A phenylalanine within reach of both an aromatic cluster and an aspartate was the most distinctive residue of the site, a helical surface with nonpolar side chains in the middle and charged ones around them. The target was an RNA polymerase sigma-70 region 2 domain-containing protein from Micrococcales, possibly represented by a single domain, and the binder was a 75-residue helical minibinder. All structures and binding outcomes were predictions, with no measured affinities behind them.

Target sequence: MSTDNEIIERSRESPGAFAEVFDRHARTVHRYAARRLDAGVADDVMSETFLVAFERRTAFDGSANALPWLLGIATNLIKKHAPLEARAWKGNFQC

Starting binder sequence: QEEEEEEEERLAELFQLALELAEAVKRGLSEAAQELLAKVIEAFNAGDREELKEALKELFKLYYKYKKAKEAAKQ

Predicted structure:
Amino acid sequence: MSTDNEIIERSRESPGAFAEVFDRHARTVHRYAARRLDAGVADDVMSETFLVAFERRTAFDGSANALPWLLGIATNLIKKHAPLEARAWKGNFQC
Amino acid sequence: QEEEEEEEERLAELFQLALELAEAVKRGLSEAAQELLAKVIEAFNAGDREELKEALKELFKLYYKYKKAKEAAKQ
């Protein structure tokens, strides 16, 4: 299987095939989270990103590269776990 | 009725992915992988989707760690 879309489509009938999406992108998603969170929370965000992606795989847009979609999910999860110094949340409880 | 069938399908999908990850890690004879596999089976038999999702999140983390360690050891 060459594209992420092809793997994700196959994972609809054979759910175990989704492990290939994890194999391809887990390191990138983990590094993305680790730049924004401490190590233990980054591990949790990485694993939850792929769980959410798996459950929502029928809504994937068919792109050959799923990384932007995965990073979008991770971004939302990062916001839930730790509103960082980014102040994008307005009213961060640090003060 | 249709919602019950959909829920059972979602549970089965989570279970199949969890089995794939657990079997891959189990080949390393890890005690942690065996405990997670038992938890996956118990959650599936109980129809407990939330417990299965929690076990799957732990499996993703264990699988990631295992794959990284295996690649490093082959160097």

That phenylalanine, the target's Phe22, lay against the binder's third helix, while the binder's first helix covered the target's Pro15, Phe18 and Phe54. Each design was made from the running best, initially the starting binder, and compared with it. All mutations were in the binder.

The first design combined F60Y and K67E. The binder's Phe60 had packed against the target's Phe22, Ser47, Phe50 and Leu51, and its Lys67 had formed a salt bridge with the target's Asp23. The pair was predicted to be harmful. Tyr60 kept the same partners and the binder's Leu17 reached the target's Ala19, but Glu67 made no lasting contact. A hydroxyl in a largely nonpolar patch, an acid in place of Asp23's partner, or both may have been responsible.

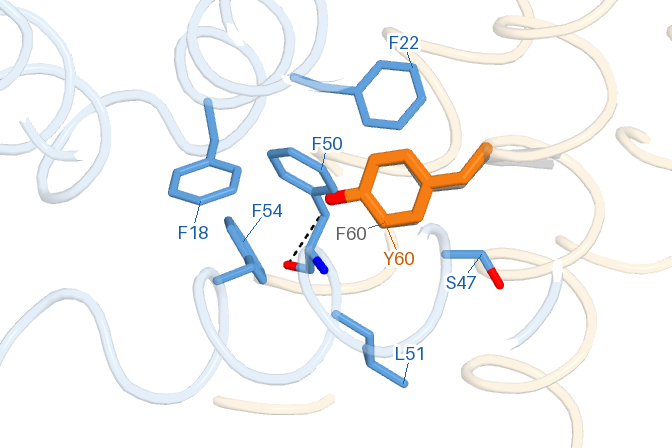
F60Y is shown among the target's Phe22, Ser47, Phe50 and Leu51, with the old side chain gray, the new one orange and target residues blue. Throughout, dashed lines are the polar contacts of just the one model drawn; the text follows the consensus of the predictions, so the two can differ.

L14Q, F60L and K67Q came next, altering the same two positions along with the binder's Leu14, which had rested on the target's Phe54. This design was a poorer predicted binder. Gln14 only grazed Phe54 and Glu55, Leu60 no longer reached Phe50, and Gln67 held Asp23 by a hydrogen bond. The binder's Leu56 gained the target's Leu51. Thinner coverage of the target's aromatic rings was a plausible cause, although no single mutation could be blamed.

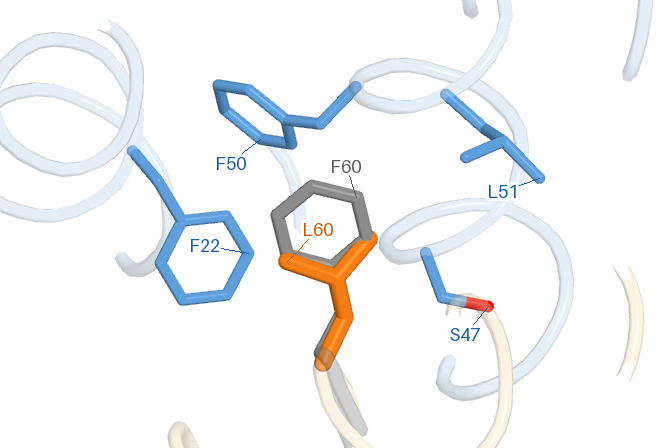
F60L is shown with the target's Phe22, Ser47, Phe50 and Leu51.

L17F was paired with Y64Q. The binder's Leu17 had sat against the target's Phe18 and Phe54, and its Tyr64 had spanned the target's Phe22, Ala26, Arg27, His30 and Met46. The combination was expected to hurt binding severely. No reliable bound arrangement emerged, so new contacts could not be assigned. Phenylalanine may have crowded position 17, or glutamine may have failed to replace the broad face of tyrosine.

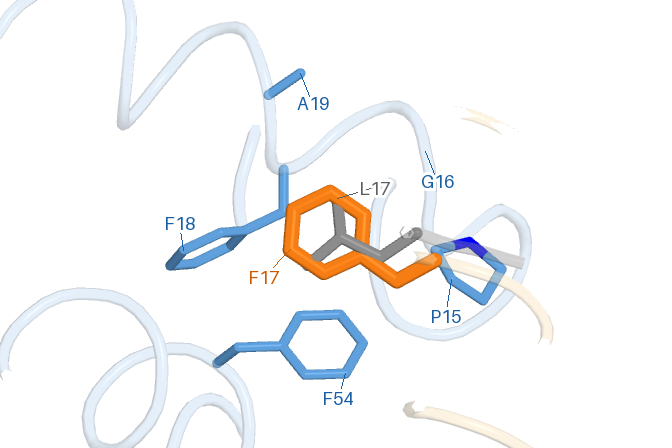
L17F is shown near the target's Pro15, Phe18, Ala19 and Phe54.

K53E reversed the charge of a binder lysine that had lain along the target's Leu51 and Glu55, forming a salt bridge with the latter. It was predicted to diminish binding. Glu53 still touched Leu51 but brought its negative charge close to Glu55, so an attraction had probably become a repulsion.

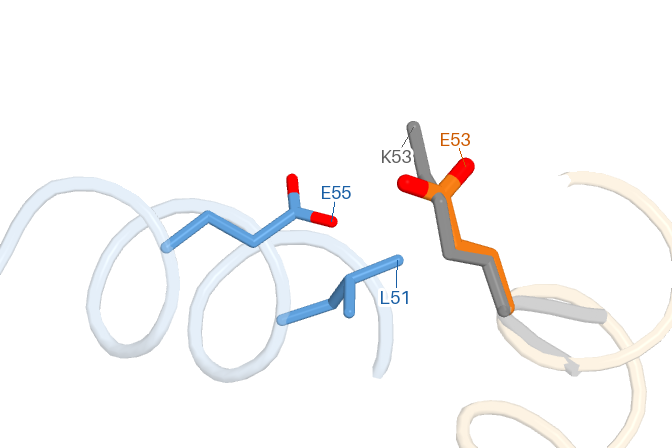
K53E is shown with the target's Leu51 and Glu55.

L21Q replaced a binder leucine that had only brushed the target's Ala19. The mutation was predicted to be deleterious. Gln21 made marginal contact with the target's Ala19 and Phe22, and the binder's Leu17 gained Ala19. These contacts did not explain the result, though leucine may have supported the packing of the binder's own helices.

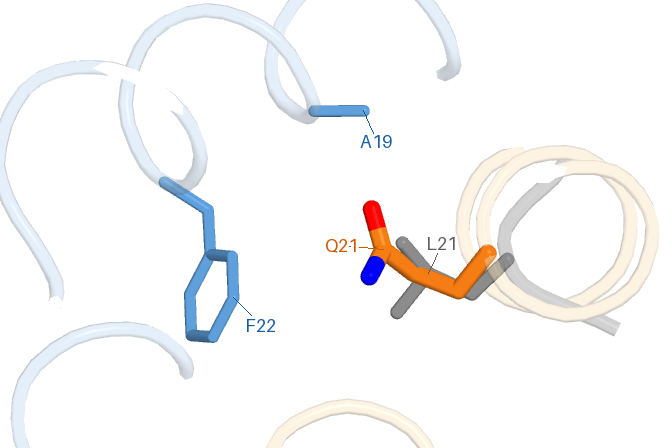
L21Q is shown near the target's Ala19 and Phe22.

The next design carried K57T and F60R. The binder's Lys57 had packed against the target's Glu48 and Leu51, one helical turn from Phe60 in its nonpolar patch. Together the mutations were predicted to be very harmful, and the complex could not be modelled with confidence. Burying a charged arginine among phenylalanines would be costly, but the short, β-branched threonine could also have weakened the packing or the helix.

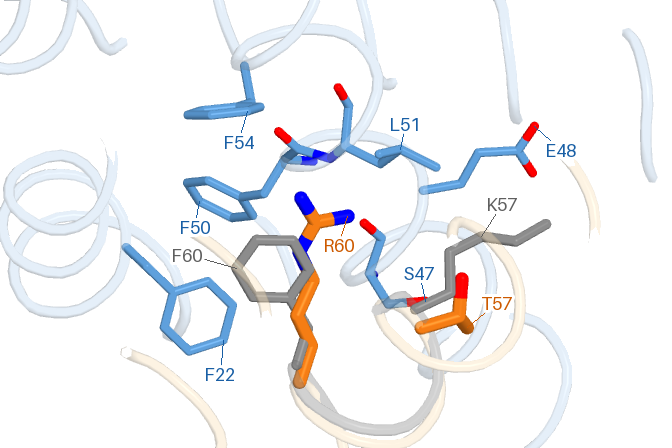
F60R and K57T are laid onto the earlier design's pose, beside the target's Phe22, Ser47, Glu48, Phe50 and Leu51.

K61Y changed a binder lysine that had contacted the target's Asp43 and Ser47 and formed a salt bridge with Asp44. On its own, it produced a far poorer predicted binder. Tyr61 retained only Asp43, while the binder's Lys57 gained a backbone hydrogen bond with Ser47. The adjacent aspartates apparently favored a flexible, positive side chain over a bulky neutral ring.

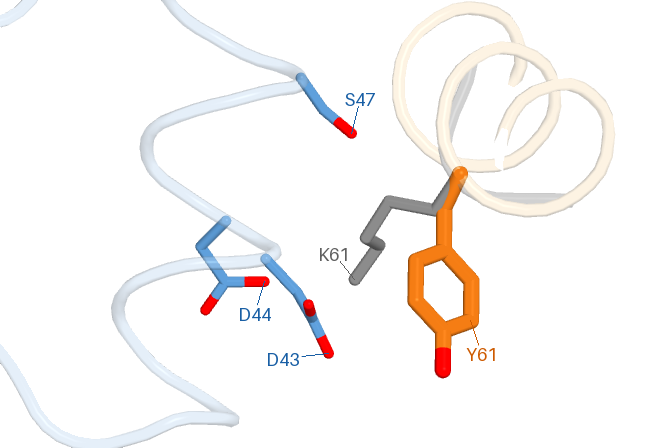
K61Y is shown with the target's Asp43, Asp44 and Ser47.

L17S shortened the binder residue that had contacted the target's Phe18 and Phe54. It was expected to hurt. Ser17 touched the target's Pro15 and Phe54 and hydrogen-bonded to its Arg57, but left Phe18. The binder's Glu13 and Gln16 lost their packing contacts, while its Leu56 and Phe60 gained the target's Leu51 and Phe18, respectively. The binder seemed to have shifted around the missing leucine without making up for its nonpolar bulk.

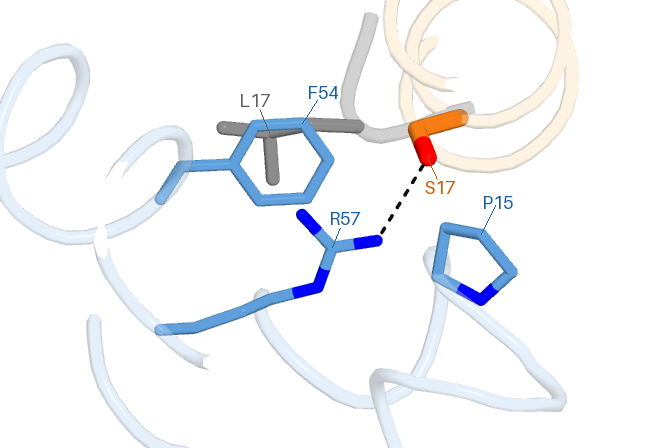
L17S is shown with the target's Pro15, Phe54 and Arg57, with the old binder laid onto the new pose.

E20Q and K61H were introduced together. The binder's Glu20 had rested on the target's Gly16, and its Lys61 had paired with the target's Asp44. The design was predicted to diminish binding. Gln20 stayed on Gly16, while His61 packed against and hydrogen-bonded to Asp43 and made a backbone hydrogen bond with Ser47. The binder's Leu17 and Lys57 gained Ala19 and Ser47 contacts. As with tyrosine, the Asp44 salt bridge was absent, which was the likelier cause, although E20Q was not tested alone.

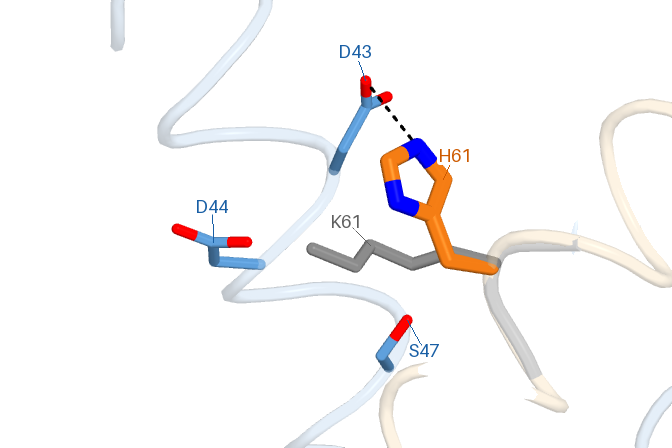
K61H is shown with the target's Asp43, Asp44 and Ser47.

F60M exchanged the binder's ring against the target's Phe22, Ser47, Phe50 and Leu51 for a flexible thioether. It was predicted to be neutral and was not kept. Met60 held all these partners except Leu51, and the binder's Leu17 picked up the target's Ala19. Aromaticity thus seemed dispensable if the side chain was nonpolar and long enough to reach Phe50.

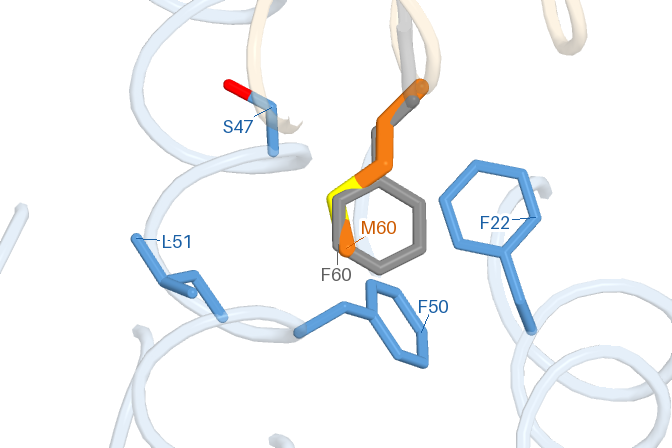
F60M is shown with the target's Phe22, Ser47, Phe50 and Leu51.

E13Q removed the charge from a binder glutamate that had packed on the target's Pro15 and Phe54 and formed a salt bridge with its Arg57. The change was predicted to be harmless, and the running best stood. Gln13 preserved the packing and hydrogen-bonded to Arg57, suggesting that a neutral polar partner was sufficient there.

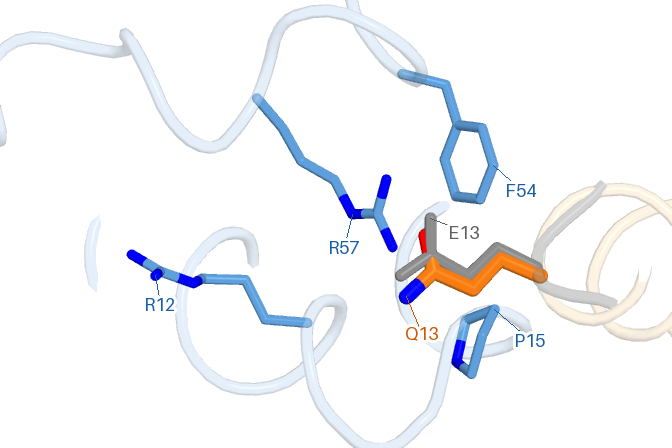
E13Q is shown with the target's Arg12, Pro15, Phe54 and Arg57.

R49E reversed the charge of the binder's Arg49, another salt-bridge partner of the target's Glu55. The mutation was predicted to be deleterious. Glu49 sat near Glu55, and the binder's Lys53 no longer packed against that residue. Together with K53E, this suggested that Glu55 repelled acids at either position.

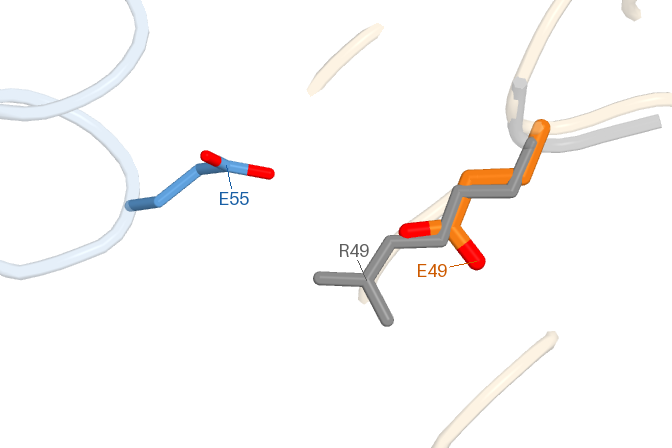
R49E is shown with the target's Glu55.

E20T placed threonine where the binder's Glu20 had lain over the target's Gly16. It was predicted to boost binding and became the running best. Thr20 contacted the same glycine, so the contacts offered no clear explanation. A compact, uncharged side chain may have been easier to accommodate against the exposed backbone of a glycine.

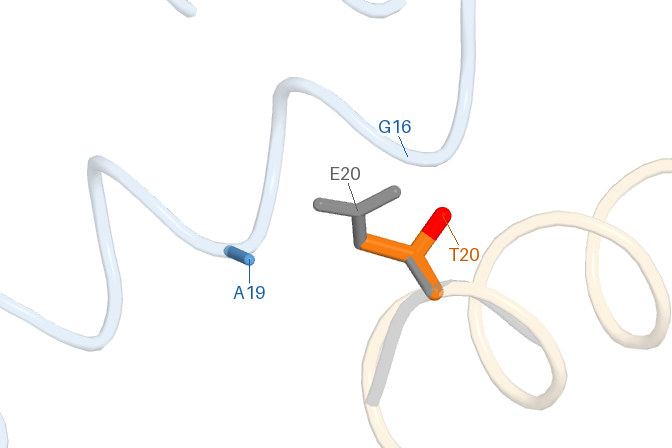
E20T is shown with the target's Gly16 and Ala19.

V25A and K39R, added to the Thr20 design, altered residues in the binder's first and second helices that had no persistent contact with the target. The pair was predicted to be beneficial and was carried forward. Neither new residue engaged the target, and the salt bridge between the binder's Lys67 and the target's Asp23 disappeared. Any benefit was presumably indirect, perhaps through the binder's fold, and could not be assigned to either mutation.

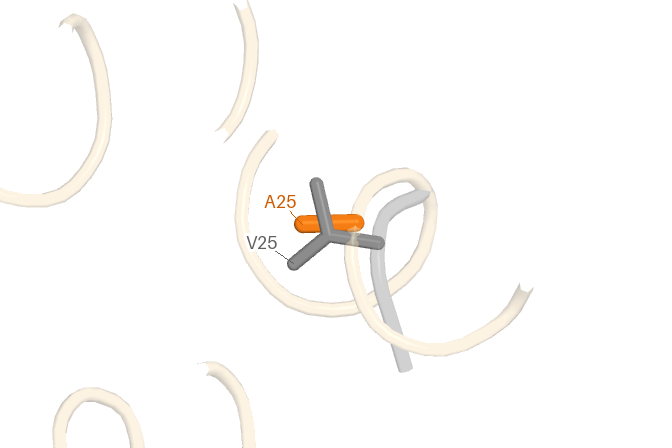
V25A is shown, with no target residue close enough to be drawn.

The following design added E8M, Q34E and K53R. The binder's Glu8 and Gln34 had made no regular target contact, whereas its Lys53 had engaged the target's Leu51 and Glu55. The result was a better predicted binder and replaced the running best. Met8 and Glu34 stayed off the interface, and Arg53 kept both the packing and the salt bridge. The binder's Leu56 gained Leu51, its Lys67 regained Asp23, and its Lys57 lost packing on Ser47. Arginine's broad, positive head may have suited Glu55, but its contribution was not isolated.

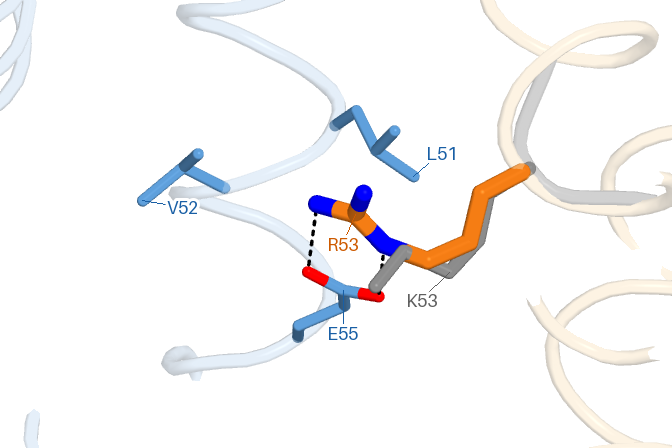
K53R is shown with the target's Leu51, Val52 and Glu55.

K74A trimmed a lysine near the binder's C terminus that had formed no stable target contact. It was predicted to be neutral and was not adopted. Ala74 likewise made none, consistent with a position outside the interface.

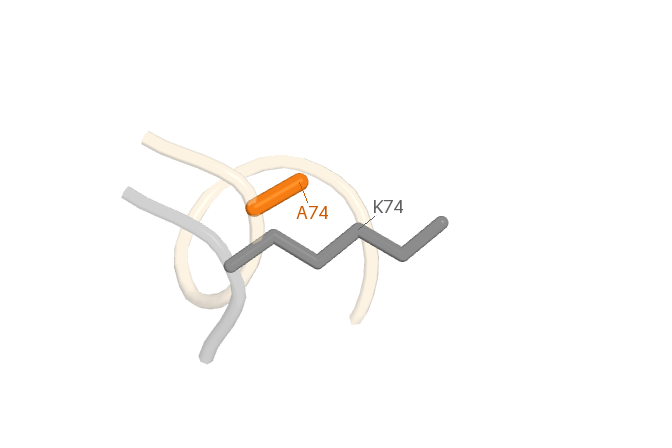
K74A is shown, with no target residue near enough to appear.

Q16E was combined with K67L. The binder's Gln16 had packed against the target's Pro15, and its Lys67 had paired with the target's Asp23. The pair was predicted to be harmless, leaving the running best unchanged. Glu16 remained on Pro15, and Leu67 exchanged the salt bridge for packing on the target's Phe22. Either the new contact compensated or the bridge had contributed little, as its absence from the improved V25A and K39R design also suggested.

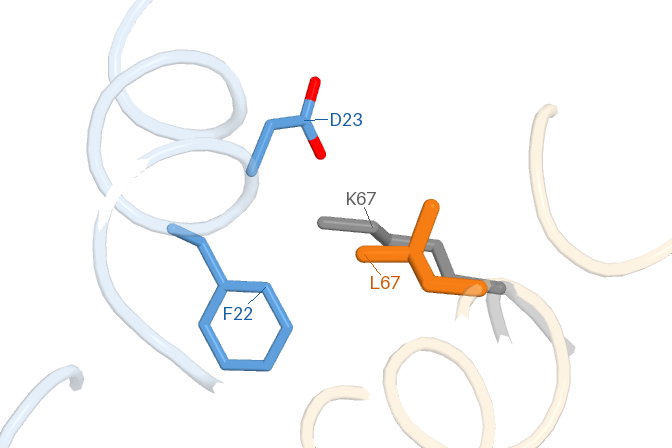
K67L is shown with the target's Phe22 and Asp23.

The best design overall carried E8M, E20T, V25A, Q34E, K39R and K53R. It was a far better predicted binder than the starting sequence, with a confidently modelled interface.

Final binder sequence: QEEEEEEMERLAELFQLALTLAEAAKRGLSEAAEELLARVIEAFNAGDREELREALKELFKLYYKYKKAKEAAKQ

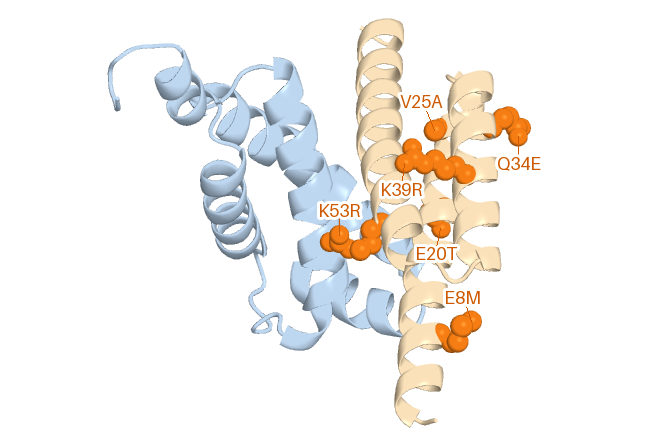
The final complex is shown with the target pale blue, the binder pale orange and the side chains that differ from the start as orange spheres.

The predictions favored nonpolar coverage of the target's aromatic cluster, with leucine at binder position 17 against Phe18 and Phe54, and phenylalanine or methionine at position 60 against Phe22 and Phe50. The best design also kept Leu14, Leu21, Tyr63 and Tyr64, although Leu14 and Tyr64 were changed only alongside other residues and Tyr63 was never varied. They also favored positive partners for the target's acidic rim, namely lysine at binder position 61 for Asp44, and arginine at 49 and arginine or lysine at 53 for Glu55. Threonine was preferred to glutamate at position 20, over the target's Gly16, while positions 13, 16 and 67 appeared more permissive. The changes to avoid, by these predictions, were acids facing Glu55, neutral rings at position 61, serine at 17, glutamine at 21 and, less certainly, a polar or charged group at 60.